Target, the Acidobacteriota UPF0235 protein DMG25_06160: MARLPETSFHIDGNSVSFWVQVKPRSSRQGLELASPGELYLRIHAAPTEGQANEACVQFLARHLRLPQNSVSILAGSRSRRKLIRVTGRSARETVERLQTLVALGTEKESPESKAGRKRSRERGRLTTDN

Starting minibinder, 73 residues: MSKRERYLKAILRIAQRAMEKGEEEGSEELYGFAAFLFSMYEAYKNGKDLSSLPEDLRKLREKYPEAAKLFAQ

Predicted structure:
């Protein structure tokens, strides 16, 4: 259900560009919609420019199933807010995959989703931390 | 410096200034304006015909009118 507004993507041919706020030193990696139009990219890596940039590219390329050279940082390489460009076979497909990652990363923060899943099978404690 | 190089330099400078101002003000319009310009920069750097520039600038002004006023000329 969680989705970035379509206006958050800049499309040029097969390339899709969008802003993320990078959250380094996170216990989980993923895309998370923090508020309408505000997208976090959580990474394990330390906050140094080289490590953060490399982790962003590696995470996105891996989860979009694209080569690393299909993902680049157009701006903000020295900043936590970065402009990412992804070039795939189709901008529409890339946007759909990104929105799936956003929904997954945002849904994991929902206590209702975890509580509902555990109610019928599990009598153990429920943990939300990854 | 060639005409292409002059346009690329100007596009990049304005994109960087808009990004910095967008971060200072928390402005989604300025971020969008900057993203559009960075994408233009990449396309023209990679050989897009400069004949497209007037149309690209028109689209930019239409989509981000307040940001375009700040960075006019």
């Amino acid at each position: 259900m969680a989705r970035l507004p379509e206006t958050s993507f800049h499309i040029d041919g097969n390339s899709v560009s969008f802003w993320v706020q990078v959250k380094p030193r996170s216990s989980r990696q993923g895309l998370e919609l923090a508020s309408p139009g505000e997208l976090y990219l959580r990474i394990h890596a330390a906050p140094t420019e080289g490590q953060a940039n490399e982790a962003c590219v590696q995470f996105l390329a891996r989860h979009l199933r694209l080569p690393q050279n299909s993902v680049s940082i157009l701006a903000g390489s020295r900043s936590r807010r970065k402009l990412i460009r992804v070039t795939g076979r189709s901008a529409r497909e890339t946007v759909e995959r990104l929105q799936t990652l956003v929904a997954l990363g945002t849904e994991k923060e929902s206590p209702e989703s975890k509580a509902g899943r555990k109610r019928s099978r599990e009598r153990g404690r429920l943990t939300t931390d990854n | 410096m060639s005409k292409r190089e002059r346009y690329l330099k100007a596009i990049l400078r304005i994109a960087q200034r808009a990004m910095e101002k967008g971060e200072e003000e928390g402005s989604e319009e300025l971020y969008g304006f900057a993203a559009f310009l960075f994408s233009m920069y990449e396309a023209y750097k990679n050989g897009k015909d400069l004949s497209s520039l007037p149309e690209d600038l028109r689209k930019l002004r239409e989509k981000y009118p307040e940001a375009a006023k700040l960075f006019a000329q």

The site lies mainly on the target's strands, and the binder meets it chiefly with helix 2. Binder Y31 rests against target W19 and R81, making a backbone hydrogen bond with W19 and another hydrogen bond with R81. Binder A35 lies on target W19 and L83, while binder F38 covers the nonpolar target residues L74, A75 and L83. Binder F36 and S39 meet target H10, and binder E42 touches target L74 and forms a salt bridge with target R85. From helix 1, binder M19 also reaches target W19.

All structures here are computed rather than measured, so read every effect on binding as a prediction. Changes are always in the binder, and each variant is compared with the parent, the best design so far.

## Variant 1

What happens with two new lysines, Y31->K + E42->K?

Predicted binding is greatly reduced, and the binder has no reliable placement on the target. Position 31 gives up the ring that lies against target W19 and R81, and position 42 reverses the charge that pairs with target R85. Repulsion from the two arginines is a plausible cause.

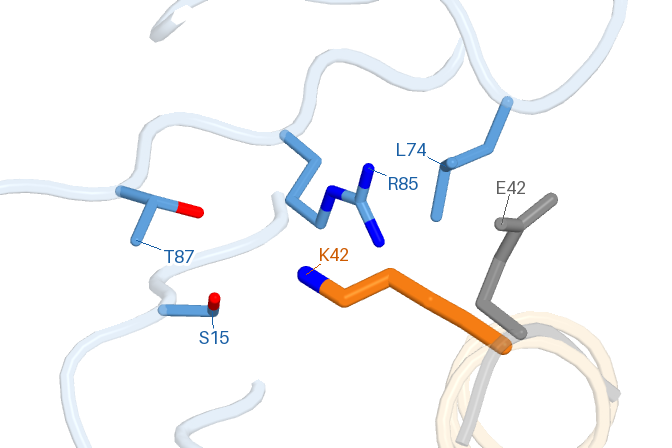
E42->K overlaid on the parent's pose, with the old side chain in gray, the new one in orange and target S15, L74, R85 and T87 in blue. Throughout, dashed lines are the polar contacts of just the one model drawn; a bond that most other predictions lack is treated as absent in the text.

## Variant 2

How does E23->D + Y31->E + E42->L fare?

It comes out far behind in the prediction, with no dependable pose. Binder E23, on helix 1, only grazes target S79 in the parent. The likelier costs are a charge replacing the ring against target W19 and the loss of the acid beside target R85, though neither is tested alone.

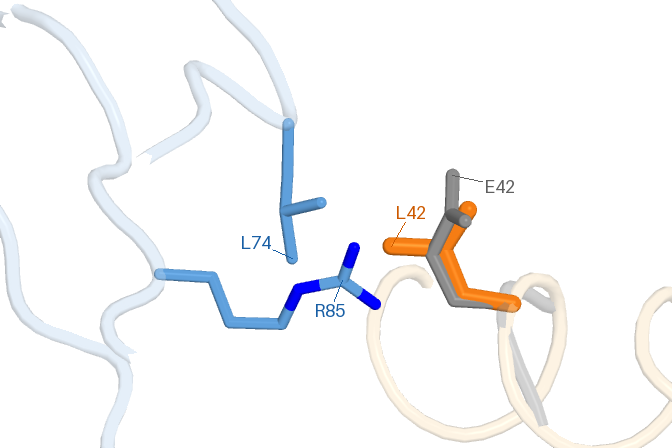
E42->L overlaid on the parent's pose, beside target L74 and R85.

## Variant 3

What does Y31->W + F38->L + S39->H do along helix 2?

Computed binding goes down sharply, and the new contacts are uncertain. The side chains facing target W19 and H10 grow, while the one covering target L74, A75 and L83 shrinks. Together they may keep the helix from lying flat.

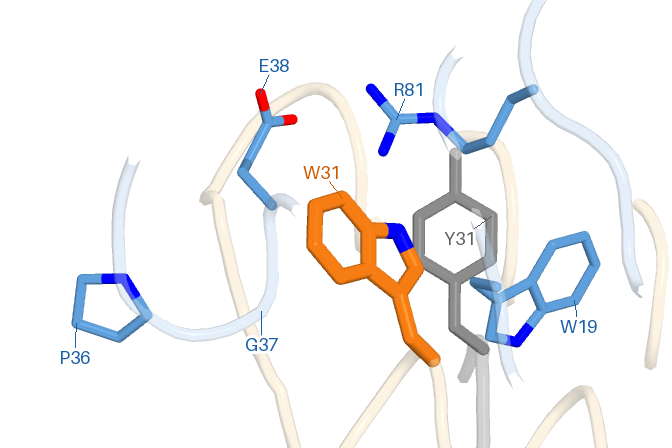
Y31->W among target W19, P36, G37, E38 and R81.

## Variant 4

Where does E23->S + F38->L + S39->N leave the design?

This is a much poorer predicted binder, lacking a convincing pose. Position 23 has little contact to lose, so suspicion falls on the other two. Leucine is still nonpolar but may cover target L74, A75 and L83 less well than a ring, and asparagine may fit awkwardly beside target H10.

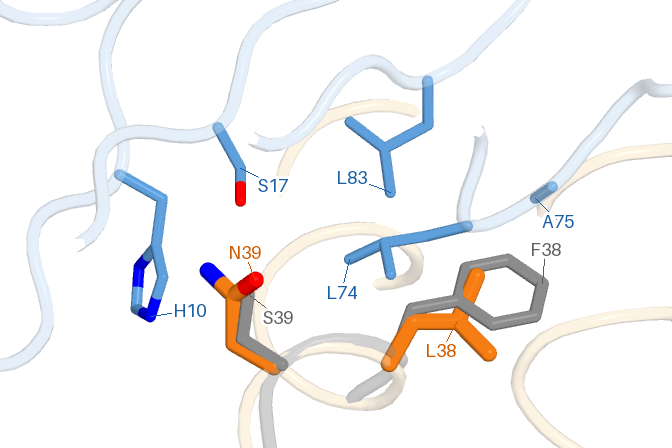
F38->L + S39->N overlaid on the parent's pose, with target H10, S17, L74, A75 and L83.

## Variant 5

What follows from Y31->L + F38->E + S39->Y?

Predicted binding falls a long way, and no clear complex emerges. In the parent's arrangement, glutamate at 38 would face target L74, A75 and L83, which cannot compensate for burying a charge. Tyrosine at 39 could also crowd target H10. The share due to leucine at 31 cannot be separated here.

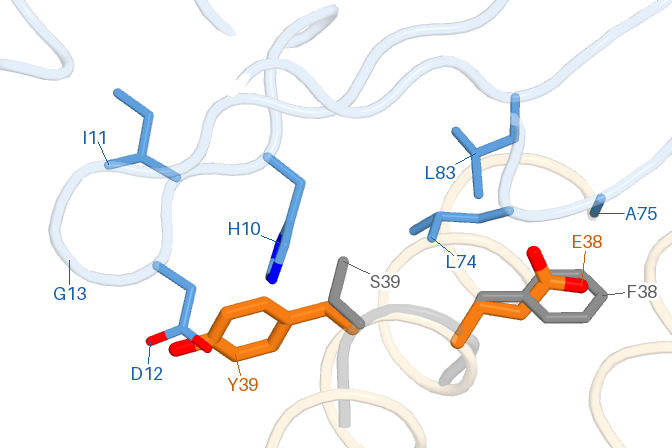
F38->E + S39->Y overlaid on the parent's pose, near target H10, D12, L74, A75 and L83.

## Variant 6

How does the prediction respond to S39->T + D56->K?

The variant comes out ahead and becomes the parent, carrying both changes forward. Where serine rests on target H10, threonine lightly brushes target D12, S17 and L74, and binder A35 takes over the H10 contact from binder F36. Position 56, on helix 3, has no consistent target contact before or after. A subtle adjustment of helix 2 may help, but the contacts do not clearly explain the gain.

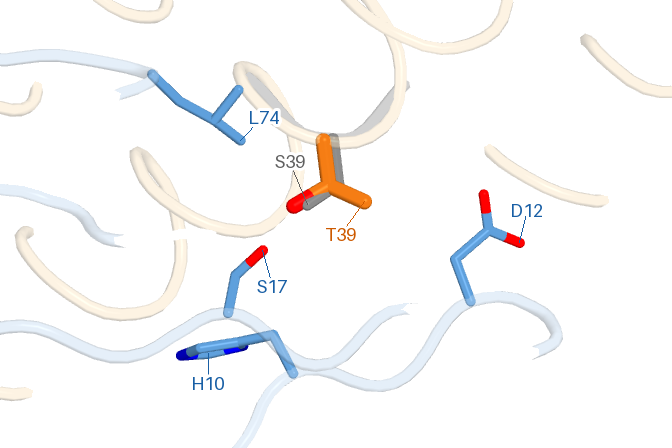
S39->T with target H10, D12, S17 and L74.

## Variant 7

What is the effect of F38->A + T39->E?

Computed binding drops steeply, leaving the binder's position unresolved. Alanine removes the ring that sits on target A75 and L83, probably leaving a gap. Glutamate at 39 would also bring a negative charge toward target D12, where the parent has a small, neutral threonine.

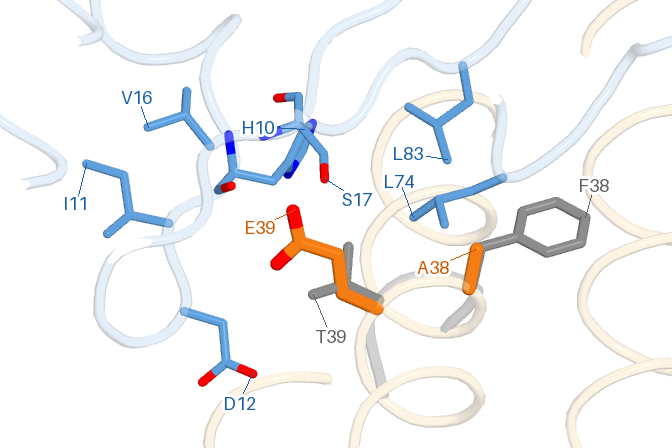
F38->A + T39->E overlaid on the parent's pose, near target H10, D12, S17, L74 and L83.

## Variant 8

How does E28->M + F38->I + N46->Y compare with the parent?

It is a far poorer predicted binder, with no trustworthy pose. Methionine cannot keep the salt bridge from binder E28 to target R81, and branched isoleucine may fit target A75 and L83 less well than phenylalanine. Tyrosine adds bulk where binder N46 just reaches target R85.

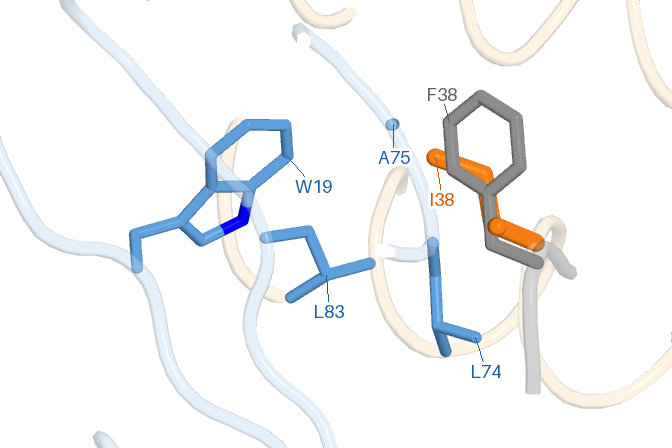
F38->I with target W19, L74, A75 and L83.

## Variant 9

What comes of E28->K + Y31->L?

Predicted binding is essentially unchanged, so the parent stays. Binder L31 keeps the backbone hydrogen bond with target W19 and the packing against W19 and R81, suggesting that a ring is not essential here. Position 28 trades its salt bridge with target R81 for light contact with the target loop at P36 and G37. The bridge from binder E42 to target R85 also disappears, with no evident net cost.

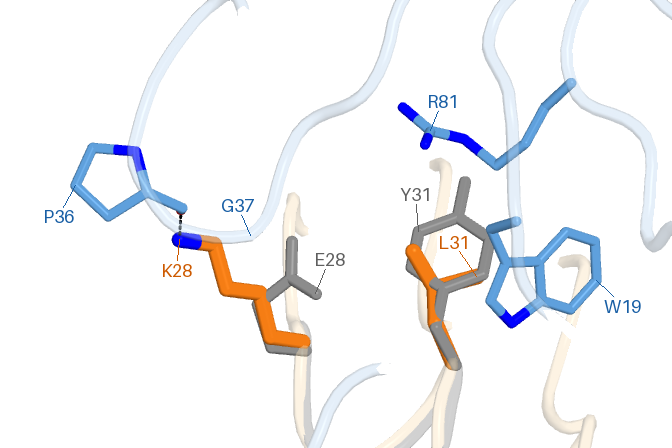
E28->K + Y31->L with target W19, P36, G37 and R81.

## Variant 10

Which way does F38->L + E42->R move the prediction?

Computed binding goes far down, and the new contacts cannot be assigned. In the parent, binder E42 lies against target L74 and R85 and pairs with the latter's charge, so arginine could be repelled. Leucine again removes the ring from target A75 and L83. Either change could be responsible.

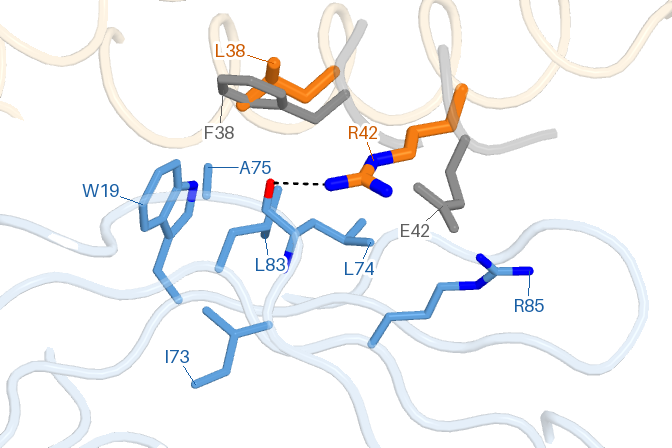
F38->L + E42->R near target W19, L74, A75, L83 and R85.

## Variant 11

What do the larger side chains of T39->K + N46->W bring?

Predicted binding is strongly reduced, and the binder finds no well-defined seat. In the parent, position 39 skims target D12, S17 and L74, and position 46 skims target R85. Although lysine might seem a natural partner for target D12, light contact need not mean spare room, and crowding is one possible explanation.

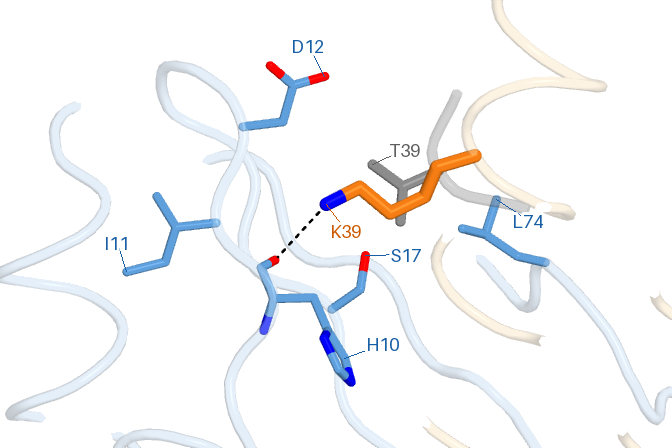
T39->K with target H10, I11, D12, S17 and L74.

## Variant 12

How does I11->F + E28->K + A43->D turn out?

Predicted binding is improved, and all three changes pass into the new parent. Binder D43 forms a salt bridge with target R85 as binder E42 loses its own, although D43 also sits near the like charge of target D12, which alanine only brushed. Position 28 leaves target R81 to rest on target G37. Position 11, on helix 1, makes no lasting target contact either way.

Elsewhere, binder T39 gains a hydrogen bond to target H10, binder F36 replaces A35 against that histidine, and binder F38 reaches target W19. The gain may reflect this broader fit of helix 2, and no single change can claim it.

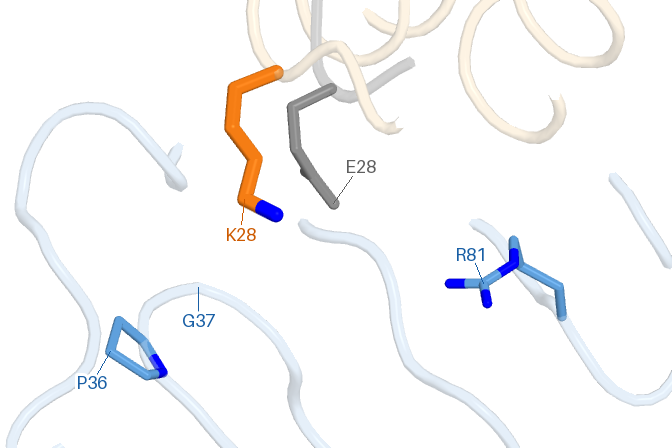
E28->K with target P36, G37 and R81.

## Variant 13

What results from E23->F + Y31->F + D43->E?

The variant lands far behind in the prediction, and its pose shifts. Position 23 exchanges a salt bridge with target R81 for packing on target W19, V20, Q21, E38 and R81. Binder F31 stays on target W19 and meets S8, G37 and E38, but loses R81, while binder E43 lacks the bridge to target R85. Binder A35 and E42 also leave target L83 and L74, respectively. The new contacts apparently do not repay those lost.

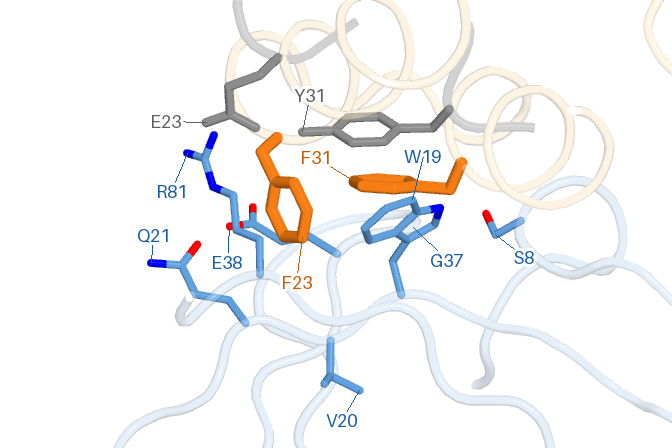
E23->F + Y31->F with target S8, W19, V20, Q21, G37, E38 and R81.

## Variant 14

Where does M19->Q + F36->M + D43->E stand?

It is a much poorer predicted binder. Binder Q19 still touches target W19, though with a more polar side chain, and M36 does not hold the contact with target H10. Glutamate at 43 again loses the bridge to target R85 while staying near target D12, which suggests that the acid's length matters as well as its charge.

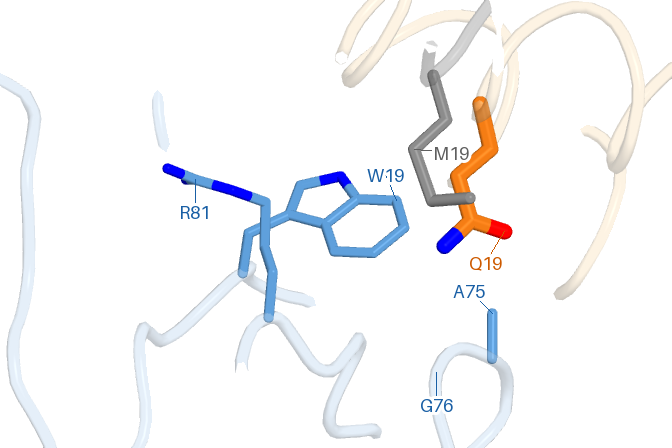
M19->Q with target W19, A75, G76 and R81.

## Variant 15

What does the prediction make of E23->Q + A35->E + E42->L?

Computed binding goes down heavily, with no credible pose. Binder A35 fits against target W19 and L83, where a longer, charged side chain is probably hard to accommodate. Glutamine at 23 also removes the charge paired with target R81, and leucine replaces the glutamate lying on target L74.

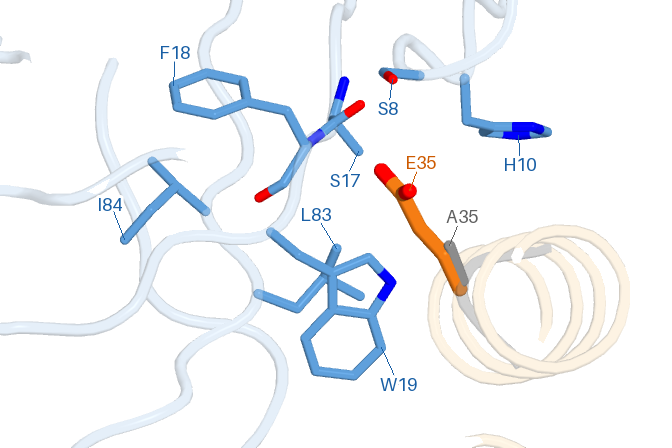
A35->E overlaid on the parent's pose, near target H10, S17, W19 and L83.

## Variant 16

How does the design take E23->H + F38->R + K56->M?

It comes out far behind in the prediction, and its placement is uncertain. Arginine would put a charge where binder F38 covers target W19, A75 and L83. The other changes replace two salt-bridging residues: binder E23 pairs with target R81, and in this parent binder K56 pairs with target D12. All three may contribute.

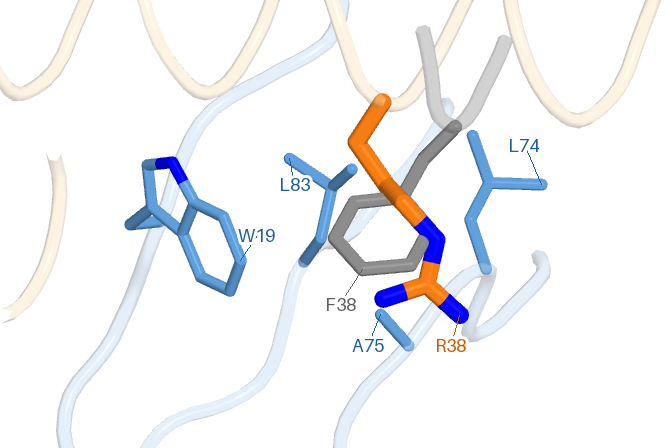
F38->R with target W19, L74, A75 and L83.

## Variant 17

What is the outcome of F38->A + E42->I?

Predicted binding is reduced by a wide margin, without a reliable complex to inspect. Alanine is probably too short to span target W19, A75 and L83 as phenylalanine does. Isoleucine offers target L74 a nonpolar neighbor in place of glutamate, but its separate effect is unknown.

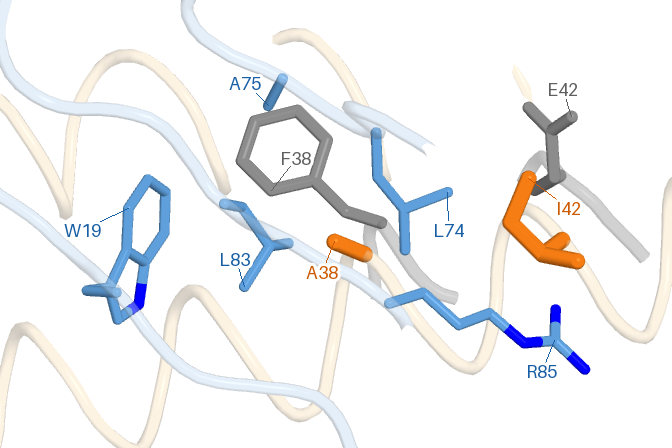
F38->A + E42->I with target W19, L74, A75, L83 and R85.

## What the predictions favor

The best design is variant 12, a far better predicted binder than the start, with a confidently modeled interface. It carries I11->F + E28->K + S39->T + A43->D + D56->K.

Final sequence: MSKRERYLKAFLRIAQRAMEKGEEEGSKELYGFAAFLFTMYEDYKNGKDLSSLPEKLRKLREKYPEAAKLFAQ

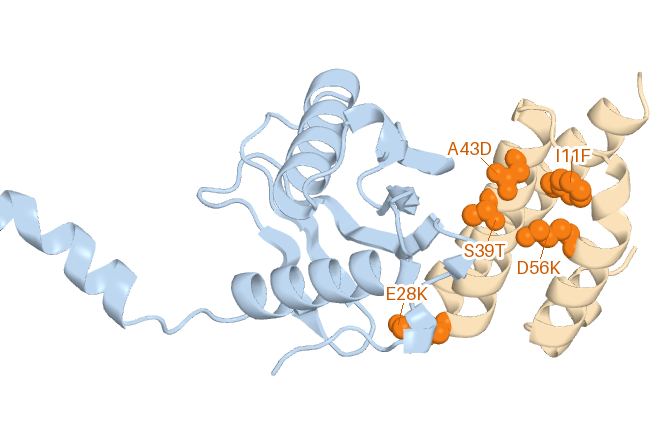
The whole final complex, with the target in pale blue, the binder in pale orange and the side chains that differ from the start as orange spheres.

The predictions favor a helix with a nonpolar center lying across the target's strands. Binder F38 covers target W19, A75 and L83, with a small alanine at 35 and methionine at 19 completing the packing around W19. Every variant that replaces F38 falls far behind, although each also carries other changes. Position 31 suits a side chain that packs on both target W19 and R81: tyrosine does, and leucine is tolerated alongside K28.

Around this center, the favored design meets target H10 with an aromatic F36 and a small, hydrogen-bonding T39, and rests binder K28 on target G37 and binder E42 on target L74. Salt bridges join binder E23 to target R81, binder D43 to target R85 and binder K56 to target D12.

Because the changes come in groups, the cautions are inferences. The predictions argue against charges at binder positions 31, 35 and 38, losing the ring at 38, side chains larger than threonine at 39, replacing E42, lengthening D43 to glutamate and placing bulky aromatics at 46.